Designing an antibody against a DUF1828 domain-containing protein

The target is a DUF1828 domain-containing protein from Ligilactobacillus salivarius: MDRPLQNINDIDESKIIEVYDNLLWYKLPLDNGWTSYTLRAVDCMHDNVEIYNKDNVYSDDGYTLGVNFSHIPSERYDELRPIVKWYGCKIEDDGEVVLNTNKMRFGNPLLNMTLALSTIENYFEFSGKKGDYPYK

The starting antibody Fv, its heavy chain (HC) and light chain (LC) each numbered sequentially, is: VH: EVQLQQSGPVLVKPGASVKISCKASGYDFTEISLHWVRQSNGKSLEWIGRILTEDVISSYKHNFKDKASLTVDKSSSTAYMELHSLTSEDSAVYYCARRSNDYWGQGTTLTVSS VL: QAVVTQESALTTSPGETVTLTCRSSTGSVTKKKYANWVQEKPDHLFTGLIAGINNRAPGVPARFSGSLIGDKAALTITGAQTEDEAIYFCALFDKLEPVFGGGTKLTVL

In silico complex, binder last:
């Protein structure tokens, strides 16, 4: 179900009382030309979320599905692909979650990526019980 | 059914450039990135770089950033690696593989000889 | 930078359980790292076994499993068979970059 997005240009910025940027803990340039972003948000294992960026592309390096949910067979990723697409994200066949800002409607790409990763975690932790779904 | 078919062996002189191809079939080419790896005689595998095939964004190991250039042709489901300024130390078998490492190309032997 | 260490060689017998390990010089595998496991057979035939810590690739026999043991990634072959004689590589992913180990030569006598 699609809802029209509110036009962001209608916001009167002069009425904004306070702006906080408490999402980012730190960032580091990498030798491969990407930048790593370590966020204050935490995943289901209580580790800080780490996201990598180059140009318009953001990636989780496959950590969520490759480590935290490595037992989930890759054919089940289709259950989440439509949902994470709302955040501008895709799930690669190897479990890497990639956000492209050209496909994102609005919002902060680090936050949207974090929401997509959290959605994946909640889905497989609570709705896809291991004993009720046969592995490949 | 997933296959990665690489171009044939190459013999070149030092200083030359070469372009190795990797044609994918049996899956949607844009659903997973490809990476390139080489194996020299009796040595471990060295990762060269990878390319996100949909977004056409690449990463390189630092020591390969001036040696290799990765491109794709989505219409033919083919990835390419161009290697520049070759020396005898670049002689190796070069592989493309899906980033999951589940499927590998058959390898392309590169010999750089004077 | 990172060095990924594997046993250079292991010997086992048919029906026995053998475990190969994969360790990073830059820290525990559980600290935002994960492993893929690859089998090399003669004529440079590379086949993926495990993606991530424990996701077995399609068509890979159930005797192959992945796990974490202490600060290392591990590949376990439960009930080894003669056709499992091969070289096994791990690839440790960290910050978008895999680093391959030196490979473990498994002999099945």
């Amino acid at each position: 179900m699609d809802r029209p997005l509110q036009n962001i240009n209608d916001i009167d910025e002069s009425k904004i009382i306070e702006v906080y940027d408490n999402l980012l803990w730190y960032k580091l340039p990498l030798d491969n030309g990407w930048t790593s972003y370590t966020l204050r948000a935490v995943d289901c294992m209580h580790d800080n979320v780490e996201i990598y960026n180059k140009d318009n592309v953001y990636s989780d390096d496959g950590y969520t599905l490759g480590v935290n949910f490595s037992h989930i067979p890759s054919e089940r990723y289709d259950e989440l692909r439509p949902i994470v697409k709302w955040y501008g994200c895709k799930i690669e066949d190897d479990g890497e979650v990639v956000l492209n800002t050209n496909k994102m409607r609005f919002g902060n790409p680090l936050l949207n990526m974090t929401l997509a990763l959290s959605t994946i975690e909640n889905y497989f932790e609570f709705s896809g019980k291991k004993g009720d779904y046969p592995y490949k | 059914e997933v296959q990665l078919q690489q171009s044939g062996p190459v013999l070149v002189k030092p200083g030359a450039s070469v372009k190795i191809s990797c044609k994918a079939s049996g899956y949607d080419f844009t659903e997973i990135s490809l990476h390139w790896v080489r194996q020299s005689n009796g040595k471990s595998l060295e990762w060269i770089g990878r390319i996100l095939t949909e977004d056409v964004i690449s990463s390189y190991k630092h020591n390969f950033k001036d040696k290799a250039s990765l491109t794709v042709d989505k219409s033919s489901s083919t990835a390419y690696m161009e290697l520049h300024s070759l020396t005898s130390e670049d002689s190796a078998v070069y592989y493309c593989a899906r980033r999951s490492n589940d499927y590998w190309g058959q390898g392309t032997t590169l010999t750089v000889s004077s | 930078q990172a060095v990924v260490t594997q046993e250079s060689a292991l010997t086992t017998s048919p029906g026995e359980t053998v475990t190969l390990t994969c360790r990073s010089s830059t820290g525990s595998v559980t600290k935002k790292k994960y492993a893929n496991w690859v089998q090399e057979k003669p004529d440079h035939l590379f086949t993926g076994l495990i993606a991530g810590i424990n996701n077995r690739a399609p068509g890979v026999p159930a005797r192959f499993s992945g796990s974490l043991i202490g600060d290392k990634a591990a590949l376990t072959i439960t009930g080894a068979q003669t056709e499992d004689e091969a070289i096994y590589f791990c690839a440790l992913f960290d910050k978008l970059e895999p680093v391959f180990g030196g490979g473990t030569k498994l002999t099945v006598l």

Every structure and every effect on binding here is computed from a model's prediction of the interface, not measured.

1. What happens on changing HC arginine 99 to phenylalanine and LC lysine 95 to threonine? Prediction: computed binding goes down sharply, and the starting design remains the baseline. HC Arg99 forms salt bridges with target Asp61, Asp94 and Glu96, while LC Lys95 lies against target Leu30 and Tyr52. The variant cannot be placed reliably. Removing a positive charge from that acidic cluster is a plausible cause, though either replacement could contribute.

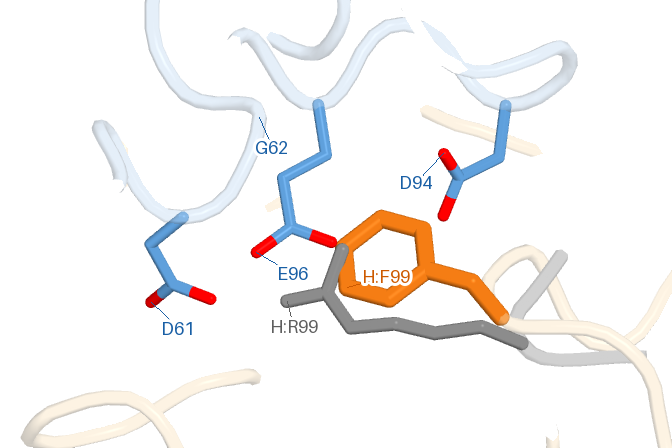
HC arginine 99 to phenylalanine, overlaid on the earlier pose near target Asp61, Asp94 and Glu96, with the old side chain gray, the new orange and target residues blue. Throughout, dashed lines are the polar contacts of just the one model drawn; some don't hold up in repeat predictions, and the text doesn't count them.

2. How does the design fare with HC serine 58 to alanine, HC arginine 98 to lysine and LC glutamate 97 to arginine? Prediction: it comes out far behind, and the baseline stays. Beforehand, the HC Ser58 backbone hydrogen-bonds to target Lys54, LC Glu97 grazes target Asn32, and HC Arg98 has no consistent target partner. The model finds no convincing arrangement afterward, which these modest contacts do not explain.

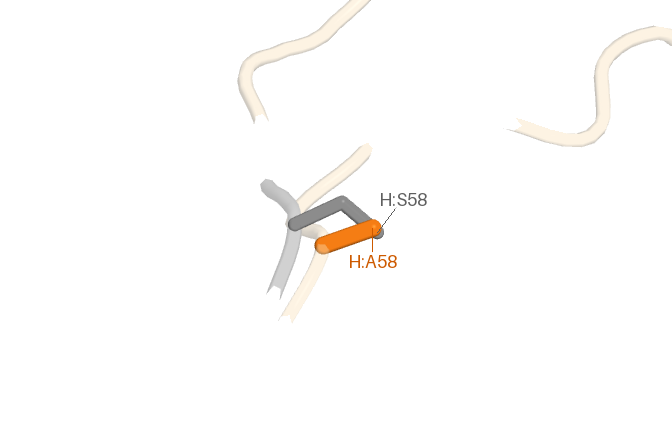
HC serine 58 to alanine, with no target residue near enough to draw.

3. What about HC arginine 98 to leucine alone? Prediction: predicted affinity falls, so arginine stays. Neither side chain holds a lasting contact with the target. The arginine may help indirectly, by shaping its CDR-H3 loop or supplying positive charge near an acidic surface.

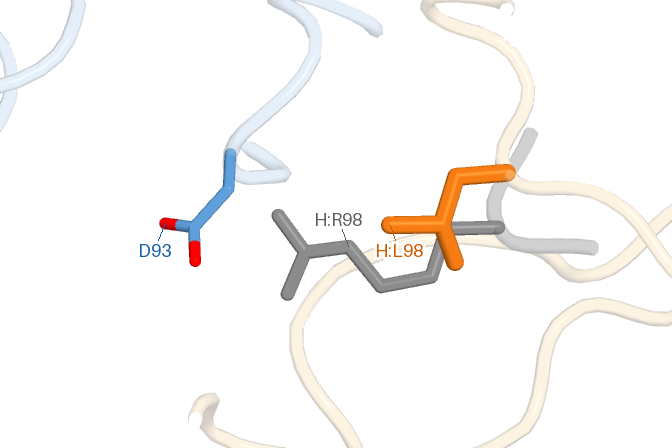
HC arginine 98 to leucine, shown with target Asp93.

4. What follows from HC serine 58 to threonine? Prediction: predicted affinity rises, making this the new baseline. This CDR-H2 position keeps its backbone hydrogen bond to target Lys54, adds a side-chain bond to it, and gains a backbone bond to target Trp34. Threonine retains the hydroxyl, and its branching may steady the backbone, apparently outweighing a lost bond between HC Ile32 and target Glu92.

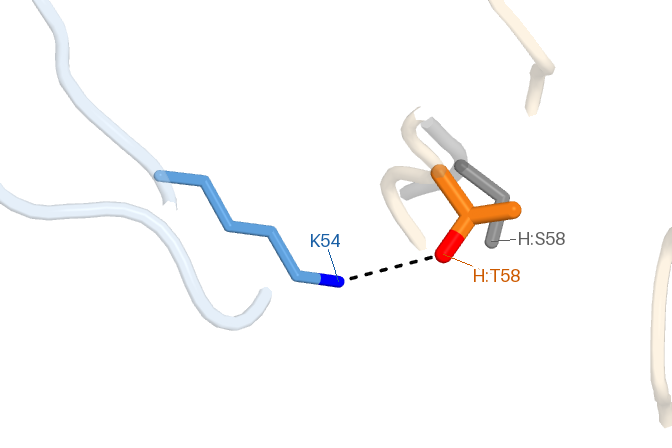
HC serine 58 to threonine, beside target Lys54.

5. How do HC glutamate 54 to phenylalanine and LC tyrosine 34 to asparagine play out? Prediction: the variant is expected to be a much weaker binder and is dropped. HC Glu54 forms salt bridges with target Lys90 and Lys103, whereas phenylalanine merely rests against Lys103. LC Tyr34 bonds to the target Asp61 backbone and touches Val67, whereas asparagine meets target Gly66. The lost charge pairing is a likely cost, but this round does not isolate it.

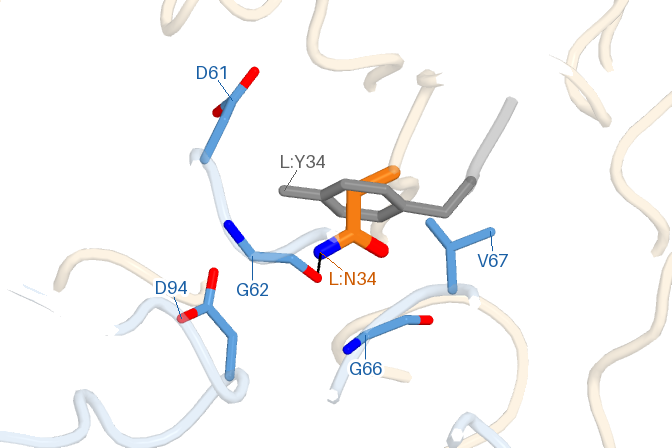
LC tyrosine 34 to asparagine, near target Asp61, Gly66 and Val67.

6. What comes of LC lysine 32 to arginine with LC leucine 96 to methionine? Prediction: computed binding goes up, and both join the baseline. In CDR-L1, Arg32 keeps contact with target Asn48 and Tyr63 while trading Asp47 for Glu50. In CDR-L3, Met96 preserves the contacts with target Trp34, Tyr52 and Asp61 and also reaches target Ser59. Flexible methionine may fit this partly aromatic site more closely, although the credit cannot be divided.

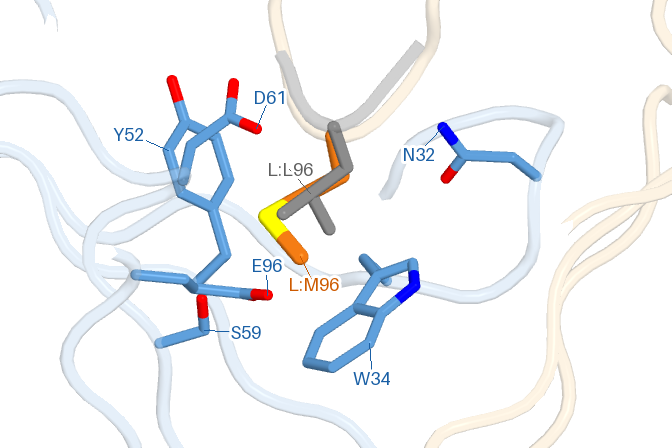
LC leucine 96 to methionine, among target Trp34, Tyr52, Ser59 and Asp61.

7. Where do HC threonine 58 to tyrosine and HC serine 59 to valine lead? Prediction: the design is far less likely to bind, by the model, and neither is kept. HC Tyr58 loses the backbone bond to target Lys54. HC Val59 still touches target Trp34 but lacks serine's hydrogen bonds to it and to target Asn32. HC Leu52 and Ile57 also lose packing, suggesting that the bulkier pair unsettles CDR-H2.

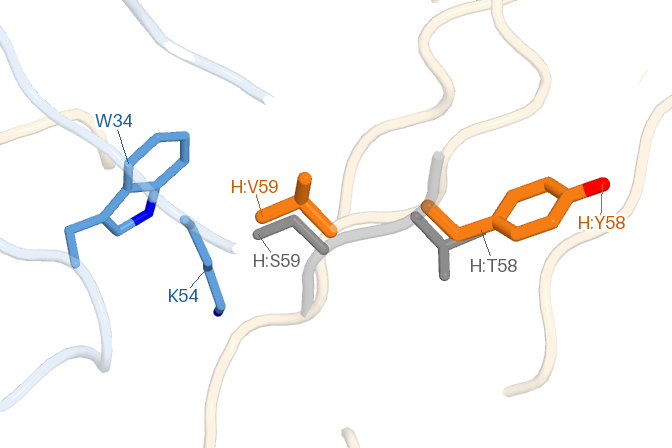
HC threonine 58 to tyrosine and serine 59 to valine near target Trp34 and Lys54, with the old binder overlaid on the new pose.

8. What results from LC tyrosine 34 to methionine, LC phenylalanine 93 to threonine and LC glutamate 97 to threonine? Prediction: the trio comes out ahead and becomes the baseline. LC Met34 gives up target Asp61 and Val67 for Gly66, LC Thr93 now brushes target Asp61, and LC Thr97 keeps a hydrogen bond to target Asn32. HC Ser59 loses its hydrogen bonds, but HC Thr58 gains bonds to target Trp34 and Lys54, and HC Tyr60 pairs backbones with target Asn32. Trimming rings and removing a negative charge may together let the antibody settle differently.

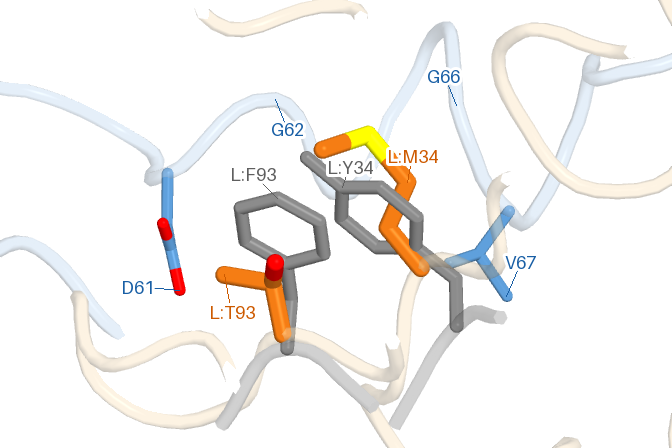
LC tyrosine 34 to methionine and phenylalanine 93 to threonine, near target Asp61, Gly66 and Val67.

9. What does HC isoleucine 57 to tyrosine do? Prediction: computed binding goes down, so isoleucine remains. Tyrosine keeps the packing against target Trp34, Lys54 and Val57 and adds hydrogen bonds to target Asp55 and the Lys54 backbone. However, HC Leu52 loses its packing and HC Thr58 its backbone bond with target Trp34. The large ring may gain its contacts at its neighbors' expense.

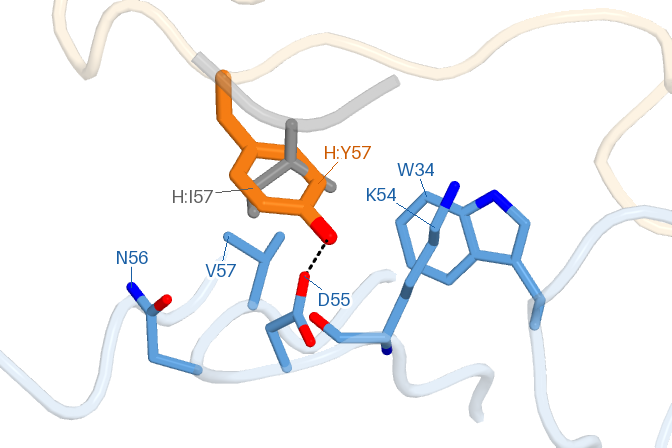
HC isoleucine 57 to tyrosine, beside target Trp34, Lys54, Asp55 and Val57.

10. How about HC leucine 52 to isoleucine, HC serine 100 to aspartate and LC lysine 95 to aspartate? Prediction: a weaker binder is expected, leaving the baseline in place. HC Ile52 holds target Trp34 but loses Val98. HC Asp100 puts negative charge beside target Asp94, which serine only skims. LC Asp95 turns a salt bridge with target Glu50 into a meeting of like charges. Repulsion probably contributes, though no replacement is tested alone.

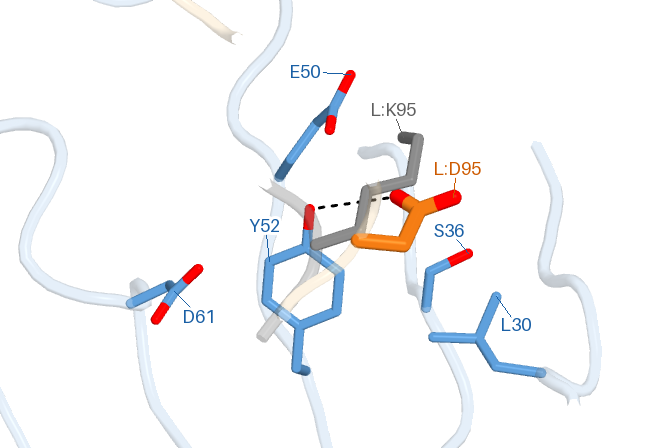
LC lysine 95 to aspartate, near target Leu30, Glu50 and Tyr52.

11. What is the effect of HC aspartate 55 to asparagine with LC threonine 97 to isoleucine? Prediction: predicted affinity falls steeply, and both are discarded. HC Asn55 still hydrogen-bonds to target Asn100 but loses the salt bridge to target Lys103. LC Ile97 touches target Asn32 without threonine's hydrogen bond. Either polar loss may matter, as may the disappearance of CDR-H1 backbone bonds to target Glu92 and Asp93.

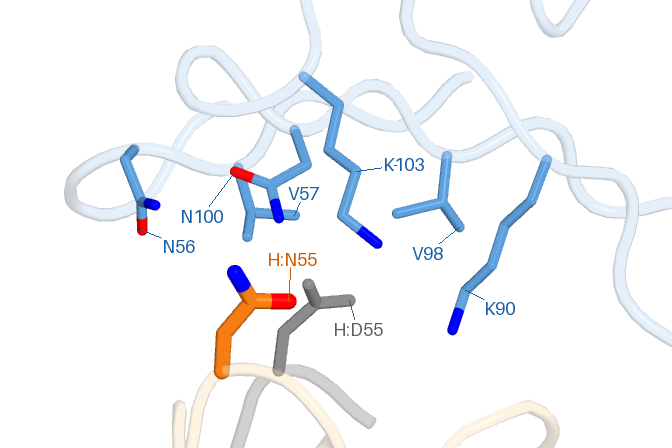
HC aspartate 55 to asparagine, near target Val57, Asn100 and Lys103.

12. How does the model respond to HC arginine 50 to phenylalanine? Prediction: binding becomes far less likely, by the model, so arginine is retained. HC Arg50, in CDR-H2, forms a salt bridge with target Glu96, and the variant has no dependable placement. An uncharged ring cannot balance that carboxylate, which suggests this pairing is an anchor.

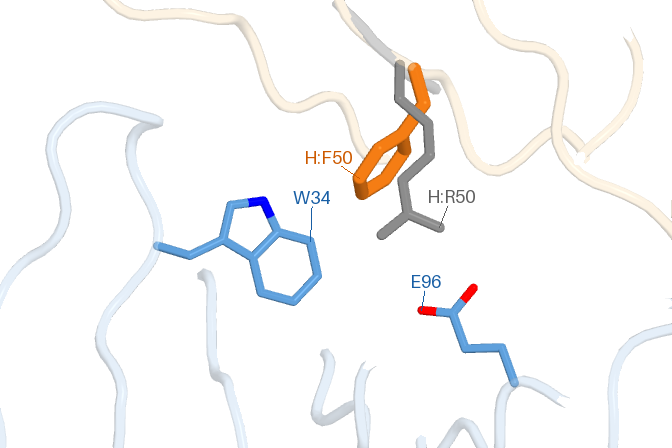
HC arginine 50 to phenylalanine, overlaid on the earlier pose beside target Trp34 and Glu96.

13. What happens with HC isoleucine 32 to histidine, HC serine 59 to phenylalanine and LC lysine 95 to valine? Prediction: this round comes out far behind and is set aside. HC His32 touches target Asp93 in place of Glu92 and Asp94. HC Phe59 spreads beyond target Trp34 onto Lys54 and Val57. LC Val95 keeps its packing but loses the salt bridge to target Glu50 and the backbone bond to Asp61. Lost polar contacts and crowding around target Trp34 are both possible causes.

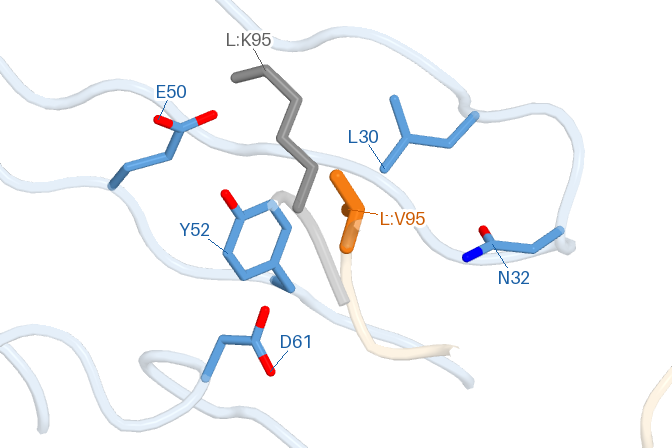
LC lysine 95 to valine, near target Leu30, Glu50, Tyr52 and Asp61.

14. Where do HC isoleucine 57 to valine, HC serine 100 to lysine and LC asparagine 54 to aspartate leave the design? Prediction: computed binding is about the same, and the baseline stands. HC Val57 touches the same target residues as isoleucine, HC Lys100 rests against target Asp94 without a salt bridge, and LC Asp54 keeps the hydrogen bond to target Ser70. LC Met96 loses its backbone bond to target Asp61, so small effects may cancel.

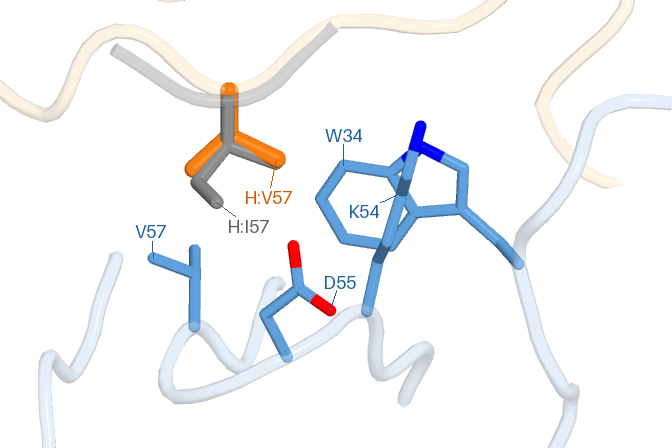
HC isoleucine 57 to valine, beside target Trp34, Lys54 and Val57.

15. What comes of HC isoleucine 57 to histidine? Prediction: predicted affinity holds roughly level, and isoleucine stays. Histidine keeps the packing and bonds to target Asp55 and the Lys54 backbone, while its neighbors lose contacts much as they do with tyrosine. The contacts do not explain why histidine fares better than tyrosine, though its smaller ring may be easier to accommodate.

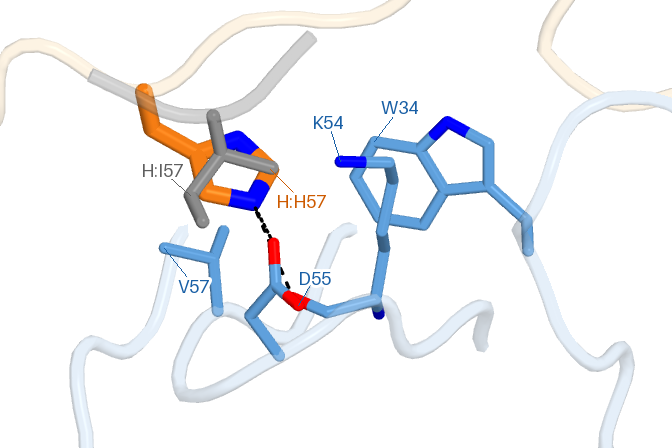
HC isoleucine 57 to histidine, beside target Trp34, Lys54, Asp55 and Val57.

16. How do HC arginine 99 to leucine and LC glycine 52 to leucine fare? Prediction: the variant is expected to be a weaker binder and is not adopted. HC Leu99 makes no lasting target contact, forfeiting the salt bridges to target Asp61, Asp94 and Glu96. LC Leu52 sits more fully against target Gly66 than glycine does, which seems too little to compensate.

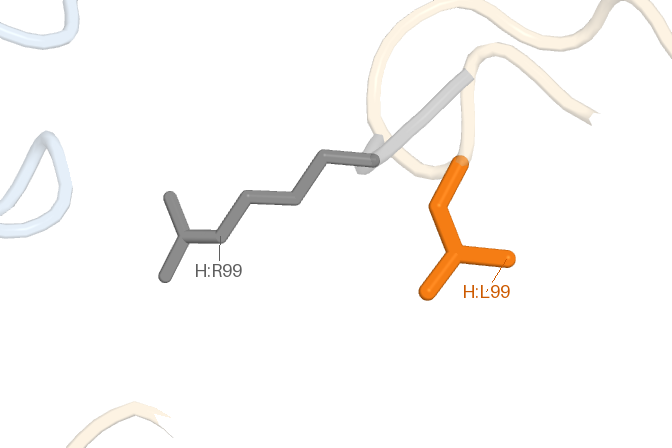
HC arginine 99 to leucine, with the old binder overlaid on the new pose and no target residue near enough to draw.

17. What does LC asparagine 54 to serine do? Prediction: it comes out about even, so the baseline is unchanged. Serine loses asparagine's packing against target Ser70 but keeps the hydrogen bond, suggesting that this CDR-L2 position accepts various small polar side chains.

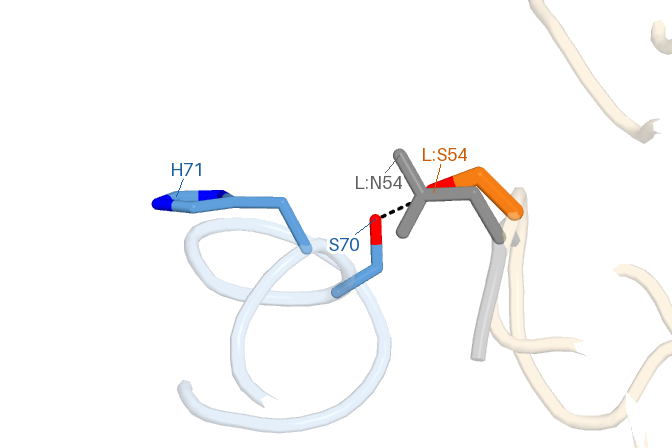
LC asparagine 54 to serine, beside target Ser70 and His71.

The best design overall is the baseline from round 8, far ahead of the start in the prediction and with a confidently modelled interface. It carries HC serine 58 to threonine and, on the LC, lysine 32 to arginine, tyrosine 34 to methionine, phenylalanine 93 to threonine, leucine 96 to methionine and glutamate 97 to threonine.

Its sequence is: VH: EVQLQQSGPVLVKPGASVKISCKASGYDFTEISLHWVRQSNGKSLEWIGRILTEDVITSYKHNFKDKASLTVDKSSSTAYMELHSLTSEDSAVYYCARRSNDYWGQGTTLTVSS VL: QAVVTQESALTTSPGETVTLTCRSSTGSVTKRKMANWVQEKPDHLFTGLIAGINNRAPGVPARFSGSLIGDKAALTITGAQTEDEAIYFCALTDKMTPVFGGGTKLTVL

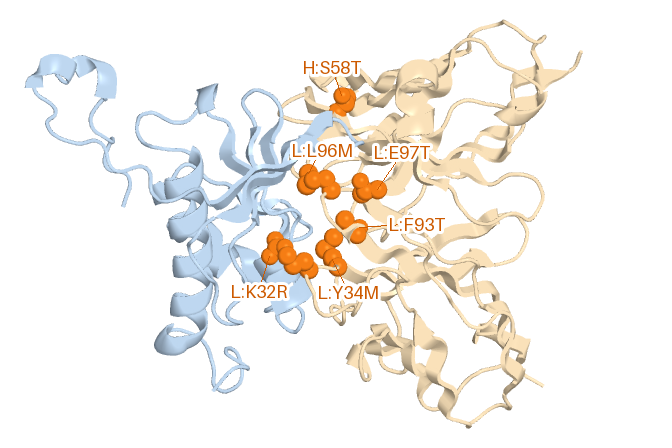
The whole final complex, with the target pale blue, the binder pale orange and side chains that differ from the start as orange spheres.

What does this target want from a binder? The predictions favor charges matched patch by patch. HC Arg50 and Arg99 serve the target's acidic cluster of Asp61, Asp94 and Glu96, LC Lys95 pairs with target Glu50, and HC Glu54 and Asp55 face target Lys103. Of these, only HC Arg50 is tested alone.

Around target Trp34, Tyr52 and Lys54, the predictions favor moderately sized nonpolar side chains, as in HC Leu52, HC Ile57 and LC Met96, alongside small polar ones, as in HC Thr58, HC Ser59 and LC Thr97. Threonine at HC 58 is the only individually isolated gain, while the LC replacements are favored as groups. HC 57 also tolerates valine or histidine, and LC 54 serine or aspartate.

The predictions discourage neutralizing the salt-bridging residues, placing acids beside target Glu50 or Asp94, replacing HC Arg98, and putting tyrosine or phenylalanine into HC 57 to 59, where a large ring can cost its neighbors their contacts.